Biochemist: The target is a PKD domain of human KIAA0319, a dyslexia-associated protein. Its site spans several strands and an adjoining loop rich in small and acidic residues.

Target: RARAGGRHVLVLPNNSITLDGSRSTDDQRIVSYLWIRDGQSPAAGDVIDGSDHSVALQLTNLVEGVYTFHLRVTDSQGASDTDTATVEVQPD

Starting antibody Fv: VH: QVQLVQSGAEVKKPGASVKVSCKAFGYTFTDYIMHWVRQAPGQGLEWVGWIFPFDGVTRYAQKFQGRVTMTRDTSISTAYMELSRLRSDDTAVYYCARGKSSSQGYYFAYWGQGTMVTVSS VL: DIQMTQSPSSVSASVGDRVTIACQASQSIGKYLNWYQQRPGKAPQLLIYKASKLQSGVPSRFSGSGSGTDFTLTINSLQPEDFATYYCQQSYKGPTTFGGGTKLEIK

Predicted complex (target, then binder):
């Protein structure tokens, strides 16, 4: 069961956040995490050090707008589930 | 190896519709946004829209809203773009494109070979 | 929508020359500017992303610079395969938009 952490709000100049998928659960062991940036999200904003393949997605340099990320988790038997998280970045 | 293979060239009359396919190889089709970009003869590049194959959600450039429909068939890893009520100025090569990574979808690292659509009376 | 203006529209050069191509955005896009190469009859290929980062497999004779509104692509020591059309693209804000292209021709 994927759990991406729901809705977040940032107010500039705060432009960094970590999205935490560690609350994801499965009756089999989770063997991979993948974060997918939705196409409606601003293209700006950087993913740190391959964290889009980790339980925790680390984002920096976010700009005003609404980011949507899909978290896909895959278990040891190849079954997968997906959840979404949003980050709304507001101007100061 | 990531590869995008598109359907063949089409010749259409004004008012008709065209449906272009893009079959994906070498990666998990549902993990990446698929973009469509067109190029009229001798002209630059124009973004048409995207589809997220996982859930089928789409977004289209305003210019194409109401005339373009993007769909996919996840069982054969194939995206489709249909453009209706064709006009002569829709004559272009239509490309599918995928971003560098699942989180870097607007850096178009992978392109199909292109599909020429010619609209003539 | 963010307008992208490229200059020049075409340039003639010889093998071994150094060429610069400019791209200007209608508003600040930070570093979110990408460059593509399109050889005749082929699909575009990503050369540079985030203004200055080389895509995997791109020769080091290509470099990019700039931020904000003004960007350049530089090709050092042109090779025969570099004669192509080059496009910039902003990836800062939707909808993503491309420059009109710069055609690099052999002199």
């Amino acid at each position: 069961r994927a759990r991406a952490g729901g809705r977040h709000v940032l107010v500039l100049p705060n432009n960094s956040i970590t999205l935490d998928g560690s609350r994801s659960t499965d009756d089999q062991r989770i063997v991979s995490y993948l974060w997918i940036r939705d196409g409606q999200s601003p293209a700006a904003g950087d993913v740190i050090d391959g964290s889009d393949h980790s339980v925790a997605l680390q984002l920096t340099n976010l700009v005003e707008g609404v980011y949507t990320f899909h978290l896909r988790v895959t278990d040891s038997q190849g079954a997968s589930d997906t959840d979404t998280a949003t980050v709304e970045v507001q101007p100061d | 190896q990531v590869q995008l293979v598109q359907s063949g060239a089409e010749v259409k009359k004004p008012g008709a519709s065209v449906k272009v396919s893009c079959k994906a190889f070498g990666y998990t089709f549902t993990d990446y946004i698929m973009h469509w970009v067109r190029q009229a003869p001798g002209q630059g590049l124009e973004w048409v829209g995207w589809i997220f194959p996982f859930d089928g959600v789409t977004r289209y450039a305003q210019k194409f809203q109401g005339r373009v429909t993007m769909t996919r068939d996840t069982s054969i890893s194939t995206a489709y773009m249909e453009l209706s009520r064709l006009r002569s100025d829709d004559t272009a090569v239509y490309y599918c494109a995928r971003g560098k990574s699942s989180s870097q979808g607007y850096y178009f690292a992978y392109w199909g070979q292109g599909t020429m659509v010619t609209v003539s009376s | 929508d963010i307008q992208m203006t490229q200059s020049p529209s075409s340039v003639s050069a010889s093998v071994g020359d150094r060429v610069t191509i400019a791209c200007q955005a209608s508003q600040s896009i930070g570093k979110y500017l990408n460059w593509y190469q399109q050889r005749p009859g082929k699909a575009p290929q990503l050369l540079i992303y985030k203004a200055s980062k080389l895509q995997s497999g791109v020769p080091s004779r290509f470099s990019g610079s700039g931020s904000g509104t003004d960007f350049t692509l530089t090709i050092n020591s042109l090779q025969p395969e570099d004669f192509a059309t080059y496009y910039c693209q902003q990836s800062y804000k939707g909808p993503t938009t491309f420059g009109g292209g710069t055609k690099l021709e052999i002199k």

Structural biologist: All structures and effects here come from comparing computed models, not from measurement. Numbering is sequential along each chain; antibody residues carry VH or VL, and the rest are the target's.

Biochemist: What about VH F52M/F54L/Q104R with VL S91D? The phenylalanines cover I36, H70, R72 and T82.

Structural biologist: Computed binding drops sharply, leaving no reliable pose. Losing both rings may be responsible, but no swap is isolated.

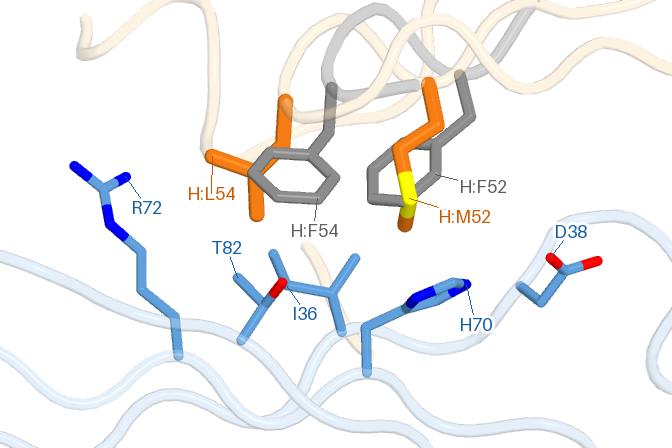
VH F52M/F54L near I36, H70 and R72, with old side chains gray, new ones orange and target residues blue. Here and below, any dashes link polar atoms that lie close in one sampled model; the text goes by what most predictions agree on, which may be fewer bonds.

Biochemist: And VH I33T/F54Q/S102F/Y107F? VH S102 touches I36 and hydrogen-bonds to the W35 and R37 backbones.

Structural biologist: This is predicted to weaken binding greatly. The pose is uncertain; phenylalanine may crowd that close backbone pairing.

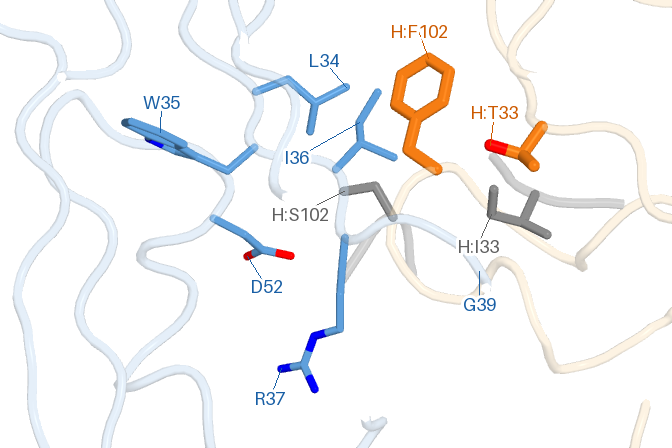
VH I33T/S102F near W35, R37 and G39.

Biochemist: VH K100L/S102P with VL K31N/S91G? Only VH S102 has substantial contacts.

Structural biologist: Computed binding falls steeply, with no dependable structure to show why.

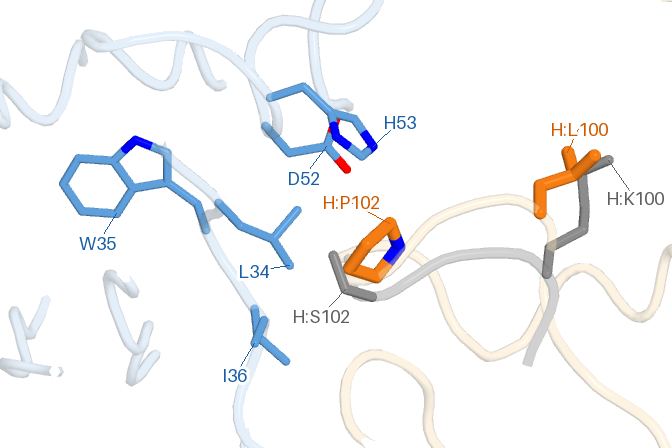
VH K100L/S102P near L34, W35 and I36.

Biochemist: VH T28W/S102I with VL K31G/Y92M? The tyrosine rests against A44 and V63.

Structural biologist: That is predicted to diminish binding severely. No pose is convincing, though branched isoleucine might fit poorly against the strand.

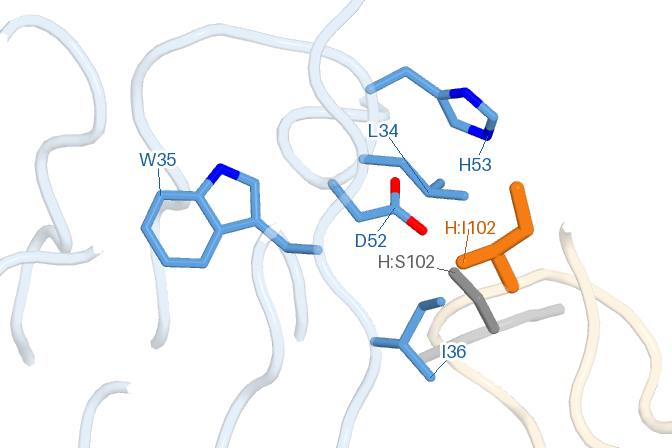
VH S102I near L34, W35 and I36.

Biochemist: VH S102P with VL G30R/Q55H/G94W? None of those VL positions has a steady contact.

Structural biologist: This mutant is predicted to strengthen binding and becomes the best design so far. Proline loses the W35 hydrogen bond but keeps the R37 backbone pairing and lies against hydrophobic L34 and I36. VL R30 bonds to N61's backbone. Proline also appeared in a much poorer mutant, so its companions probably matter.

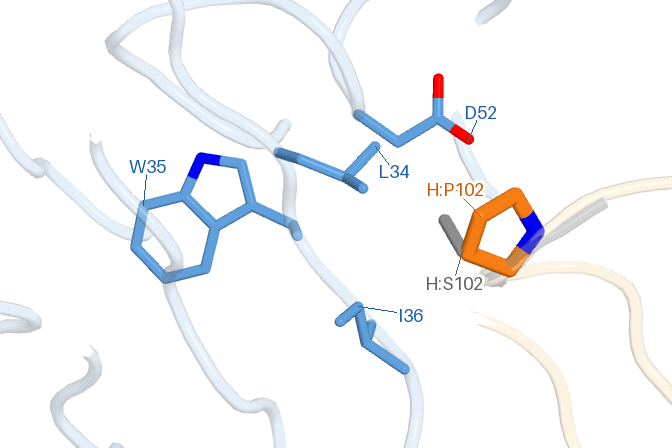
VH S102P near L34, W35 and I36.

Biochemist: Building on that, VH F52M/Q104R? The phenylalanine touches I36 and H70; the glutamine has no stable partner.

Structural biologist: Computed binding barely moves, so neither stays. Arginine gains a D49 salt bridge while methionine trades I36 and H70 for D38, perhaps cancelling the benefit.

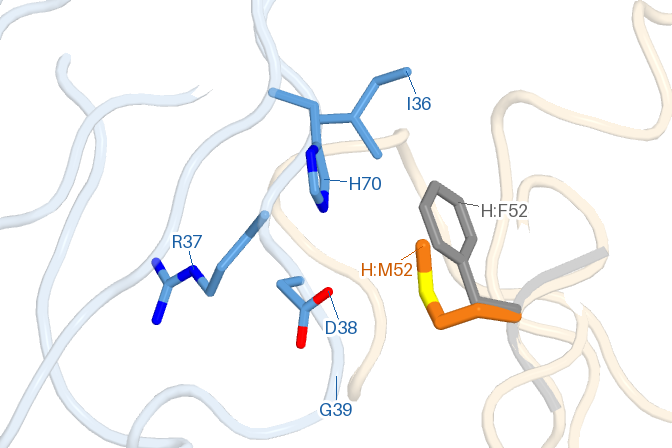
VH F52M near I36, D38 and H70.

Biochemist: VH W50Y with VL K31Q? Tryptophan covers G39 and Q40, and the lysine now pairs with D46.

Structural biologist: Predicted binding is essentially unchanged, and neither is kept. Tyrosine hydrogen-bonds to G39's backbone and glutamine to D46, plausibly replacing what is lost.

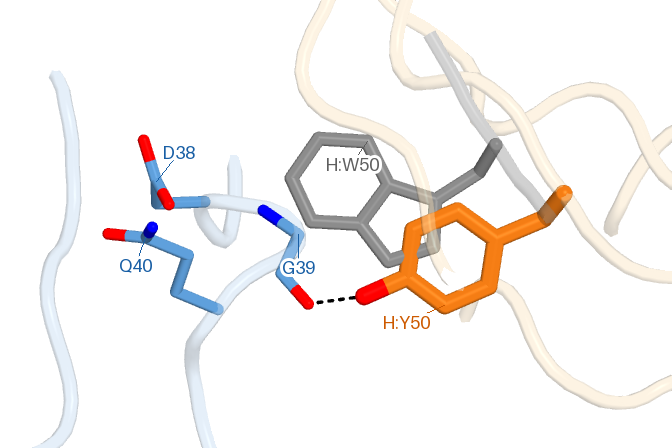
VH W50Y near G39 and Q40.

Biochemist: VH I33V/S103H with VL R30L/S91G? VH I33 touches G39, VH S103 bonds to R37 and D52, and VL R30 to N61.

Structural biologist: Computed binding plunges, without a trustworthy pose. Histidine may be unable to copy serine's compact bond to D52.

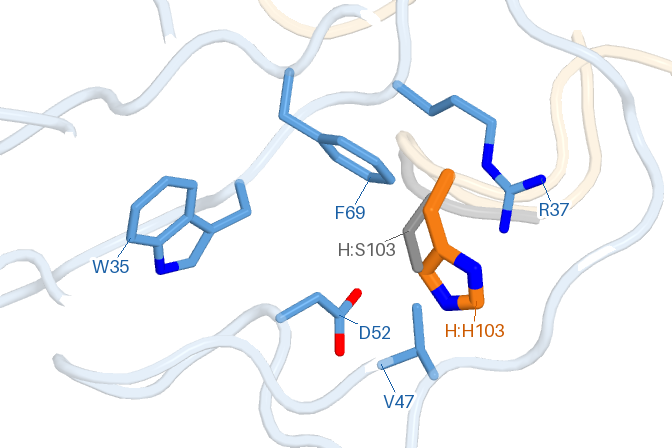
VH S103H near R37 and D52.

Biochemist: Just VL R30H/S91W? The arginine bonds to N61; the serine grazes A43 and A44.

Structural biologist: The pair is predicted to weaken binding drastically. Placement is unresolved, but tryptophan may lack room beside that loop.

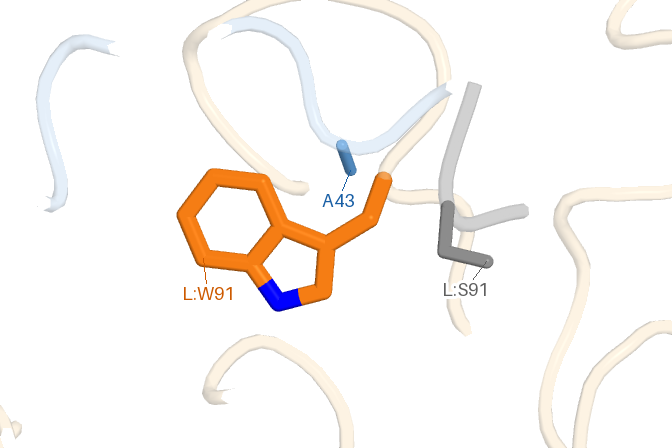
VL S91W near A43.

Biochemist: VH P102Y/S103I with VL R30I/Y92M? Their current partners include R37, D52, N61 and A44.

Structural biologist: Computed binding goes far down, and no clear pose emerges. Several anchors probably disappear together.

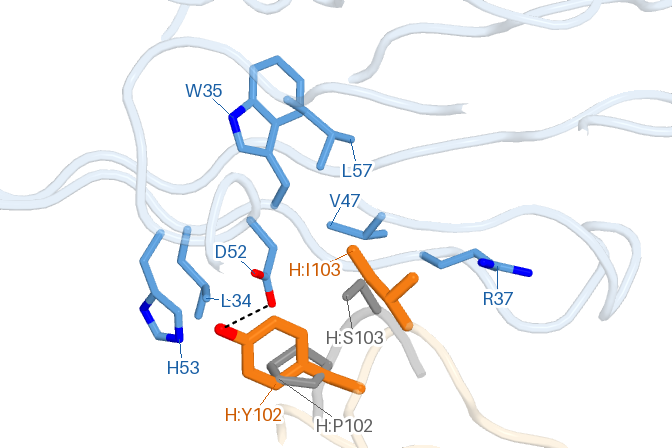
VH P102Y/S103I near L34, R37 and D52.

Biochemist: VH T28W/P102T? Threonine skims R72, while proline sits against L34 and I36.

Structural biologist: These swaps are predicted to diminish binding greatly, with no credible pose. Proline's rigid ring may be missed, although tryptophan could also interfere.

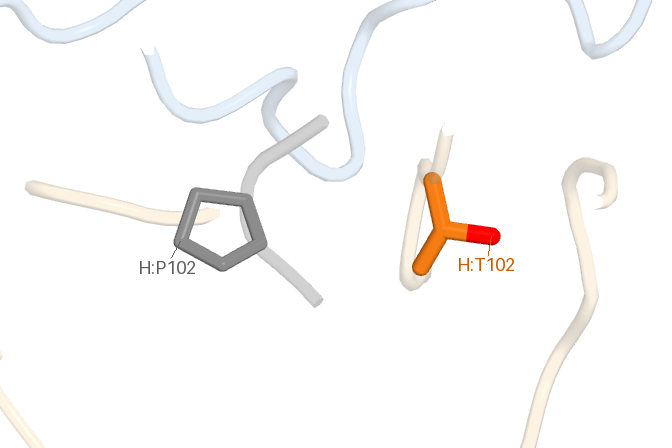
VH P102T, with the old binder overlaid on the new pose and no target residue close enough to draw.

Biochemist: VH F54L/D55K with VL R30G/K31S? In order, the old residues touch T82, sit near like-charged D38, bond to N61 and pair with D46.

Structural biologist: Computed binding goes down. Leucine meets H70 and the new lysine forms a salt bridge with D38, but both VL contacts vanish, which may outweigh that gain.

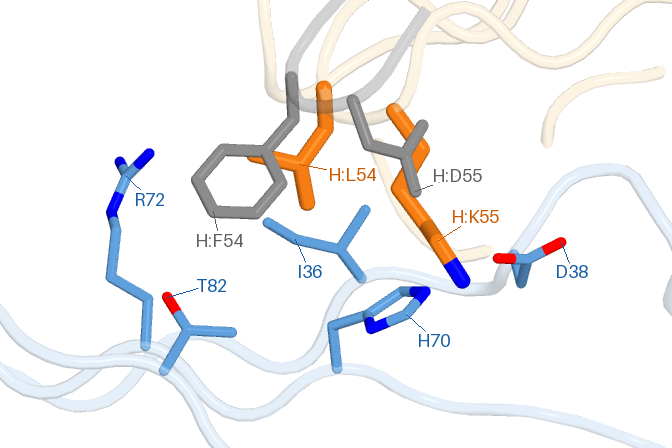
VH F54L/D55K near D38, H70 and T82.

Biochemist: VH V57T with VL Y92F? Valine brushes Q40; tyrosine contacts A44 and V63.

Structural biologist: This is predicted to boost binding, making it the best design so far. Threonine still only brushes Q40, phenylalanine keeps A44, and VH F54 gains H70, while VL K31 loses its salt bridge. These contacts don't readily explain the improvement.

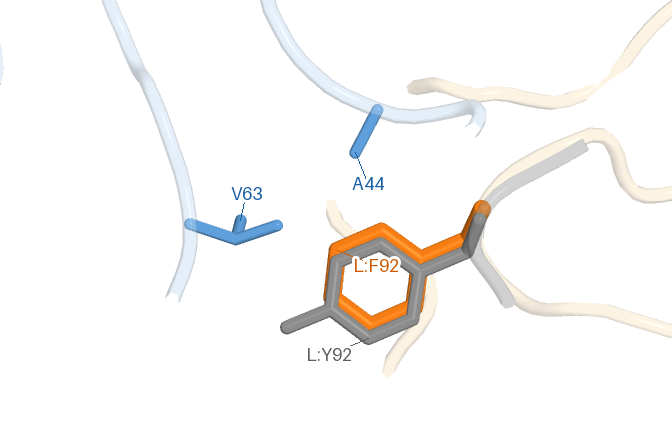
VL Y92F near A44 and V63.

Biochemist: From there, VH F54L/D55L/Y107E/F108L? The first touches H70 and T82, the second neighbours D38, and the others lack steady contacts.

Structural biologist: Computed binding holds level, so the mutant is set aside. The leucines at VH 54 and 55 make only glancing contact; relief of charge repulsion may offset looser packing.

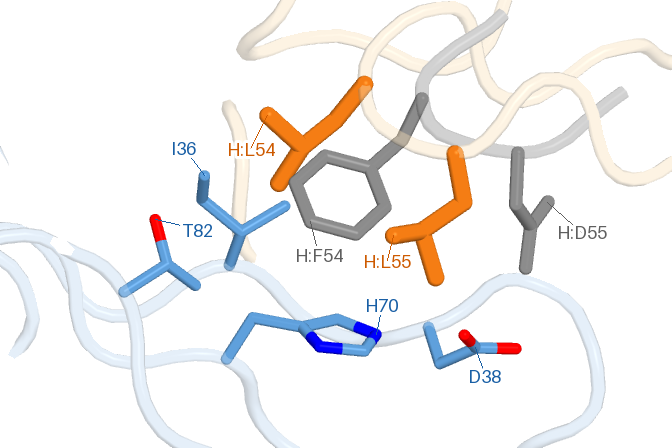
VH F54L/D55L near D38, H70 and T82.

Biochemist: VH F54L/D55L/Q104R with VL S91D? The glutamine is still unengaged, and the serine skims A43 and A44.

Structural biologist: Computed binding goes up, and this becomes the best design so far. Arginine lies along V47 and pairs with D49, VH L54 touches H70, and VL F92 and VL W94 gain bonds to the A44 and S41 backbones. Adding a positive charge and removing a negative one in VH plausibly suits this acidic surface, though no swap earns sole credit.

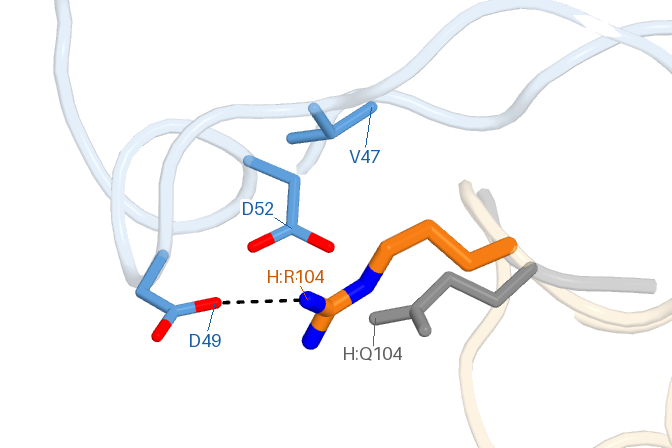
VH Q104R near V47, D49 and D52.

Biochemist: On that background, VH S103H with VL Y32V? Serine bonds to R37 and D52; tyrosine touches A44 and bonds to G45 and D46.

Structural biologist: They are predicted to weaken binding severely. No pose is reliable, possibly because two hydrogen-bonding hydroxyls go at once.

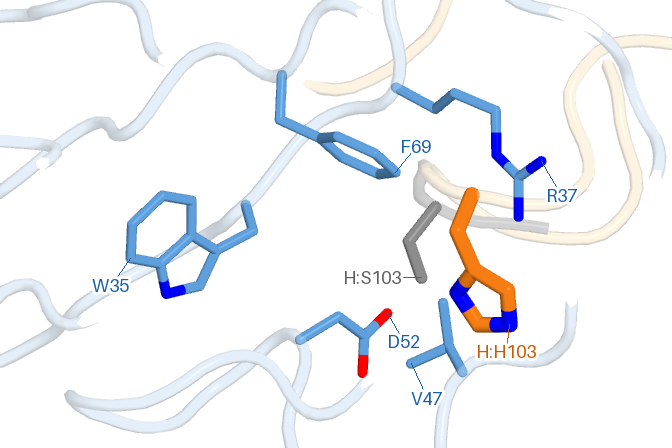
VH S103H near R37, V47 and D52.

Biochemist: VH D31W/S101N/S103M with VL Y32M? Besides those two hydroxyls, this replaces an aspartate that touches L34 and I36 and pairs with R72.

Structural biologist: Computed binding falls heavily, and the pose shifts. VH M103 reaches W35, V47, L57 and F69, but that packing apparently cannot replace the polar bonds to D52, G45, D46 and R72.

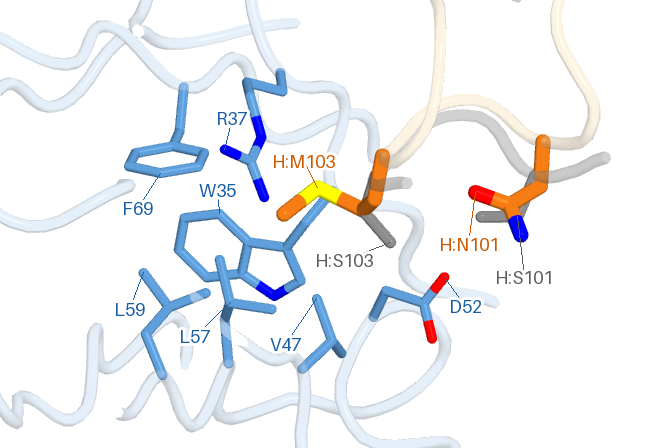
VH S101N/S103M near V47, D52 and F69.

Biochemist: VL R30G/D91S/F92Y/W94G, restoring the starting residues? The first two make light contact, phenylalanine holds A44, and tryptophan covers A43 and bonds to the G39 and S41 backbones.

Structural biologist: The reversal is predicted to diminish binding. Tyrosine keeps the A44 contacts, but neither glycine engages the target, so losing tryptophan is a likely cause.

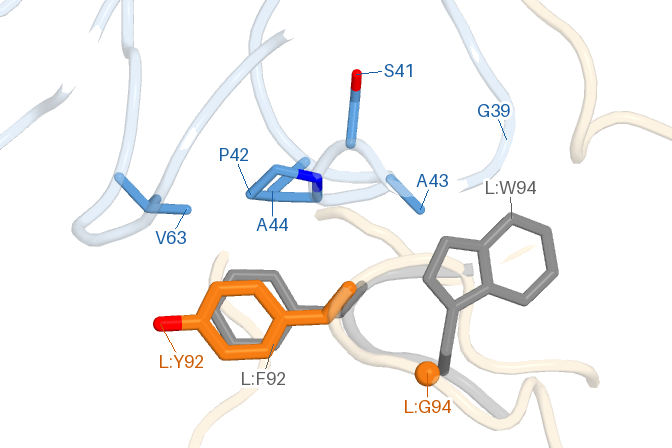
VL F92Y/W94G near S41, A43 and A44.

Biochemist: VH T28D/R59Y/S103F with VL K50N? The first two graze the target, serine bonds to D52, and lysine pairs with D46.

Structural biologist: Computed binding drops a long way. VH D28 pairs with R72 and phenylalanine reaches L57, L59 and F69, but the D52 hydrogen bond, the D46 salt bridge and VH P102's backbone bond all go. Again, bulk seems a poor substitute for polar anchors.

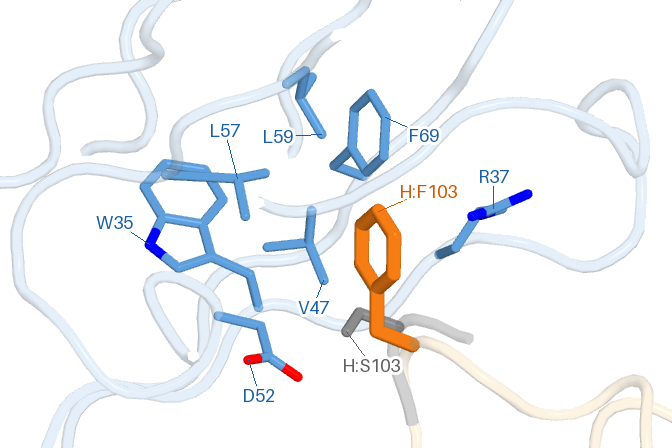
VH S103F near D52, L57 and F69.

Biochemist: Which design comes out best overall?

Structural biologist: The one carrying VH F54L/D55L/V57T/S102P/Q104R and VL G30R/Q55H/S91D/Y92F/G94W. Its predicted binding is far stronger than the start's, with moderate confidence in the interface.

Final sequence: VH: QVQLVQSGAEVKKPGASVKVSCKAFGYTFTDYIMHWVRQAPGQGLEWVGWIFPLLGTTRYAQKFQGRVTMTRDTSISTAYMELSRLRSDDTAVYYCARGKSPSRGYYFAYWGQGTMVTVSS VL: DIQMTQSPSSVSASVGDRVTIACQASQSIRKYLNWYQQRPGKAPQLLIYKASKLHSGVPSRFSGSGSGTDFTLTINSLQPEDFATYYCQQDFKWPTTFGGGTKLEIK

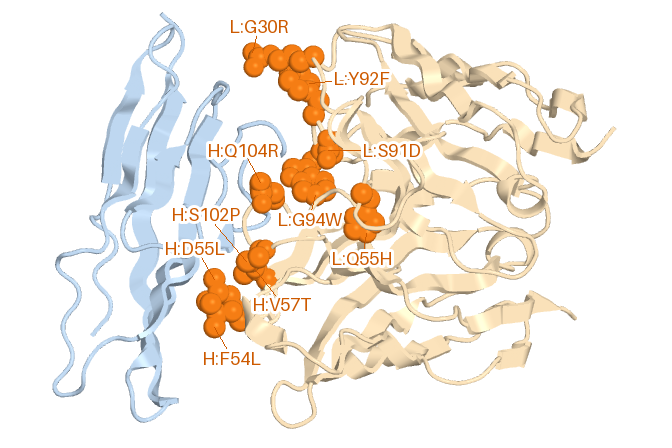
The final complex, with the target pale blue, the binder pale orange and side chains that differ from the start as orange spheres.

Biochemist: So what does this target want from a binder?

Structural biologist: The predictions favor a heavy-chain CDR3 lying close along the strand: proline at VH 102 against L34 and I36, serine at VH 103 bonding to D52, and both backbones bonding to R37. Around it, they favor complementary charges, with VH R104 at D49, VL K50 at D46 and VH D31 at R72.

Aromatics carry much of the rest. VH F52 covers I36 and H70, while VH W50 and VH Y106 join VL Y32, VL F92 and VL W94 along the G39 to D46 loop, whose small residues leave backbone accessible. VH 50 appears to tolerate tyrosine, and VH 54 and 55 leucine.

The predictions argue against bulky or branched replacements at VH 102, larger residues at VH 103, and trading VL Y32's hydrogen bonds for hydrophobic contact. Since every mutant combines swaps, those preferences remain inferences.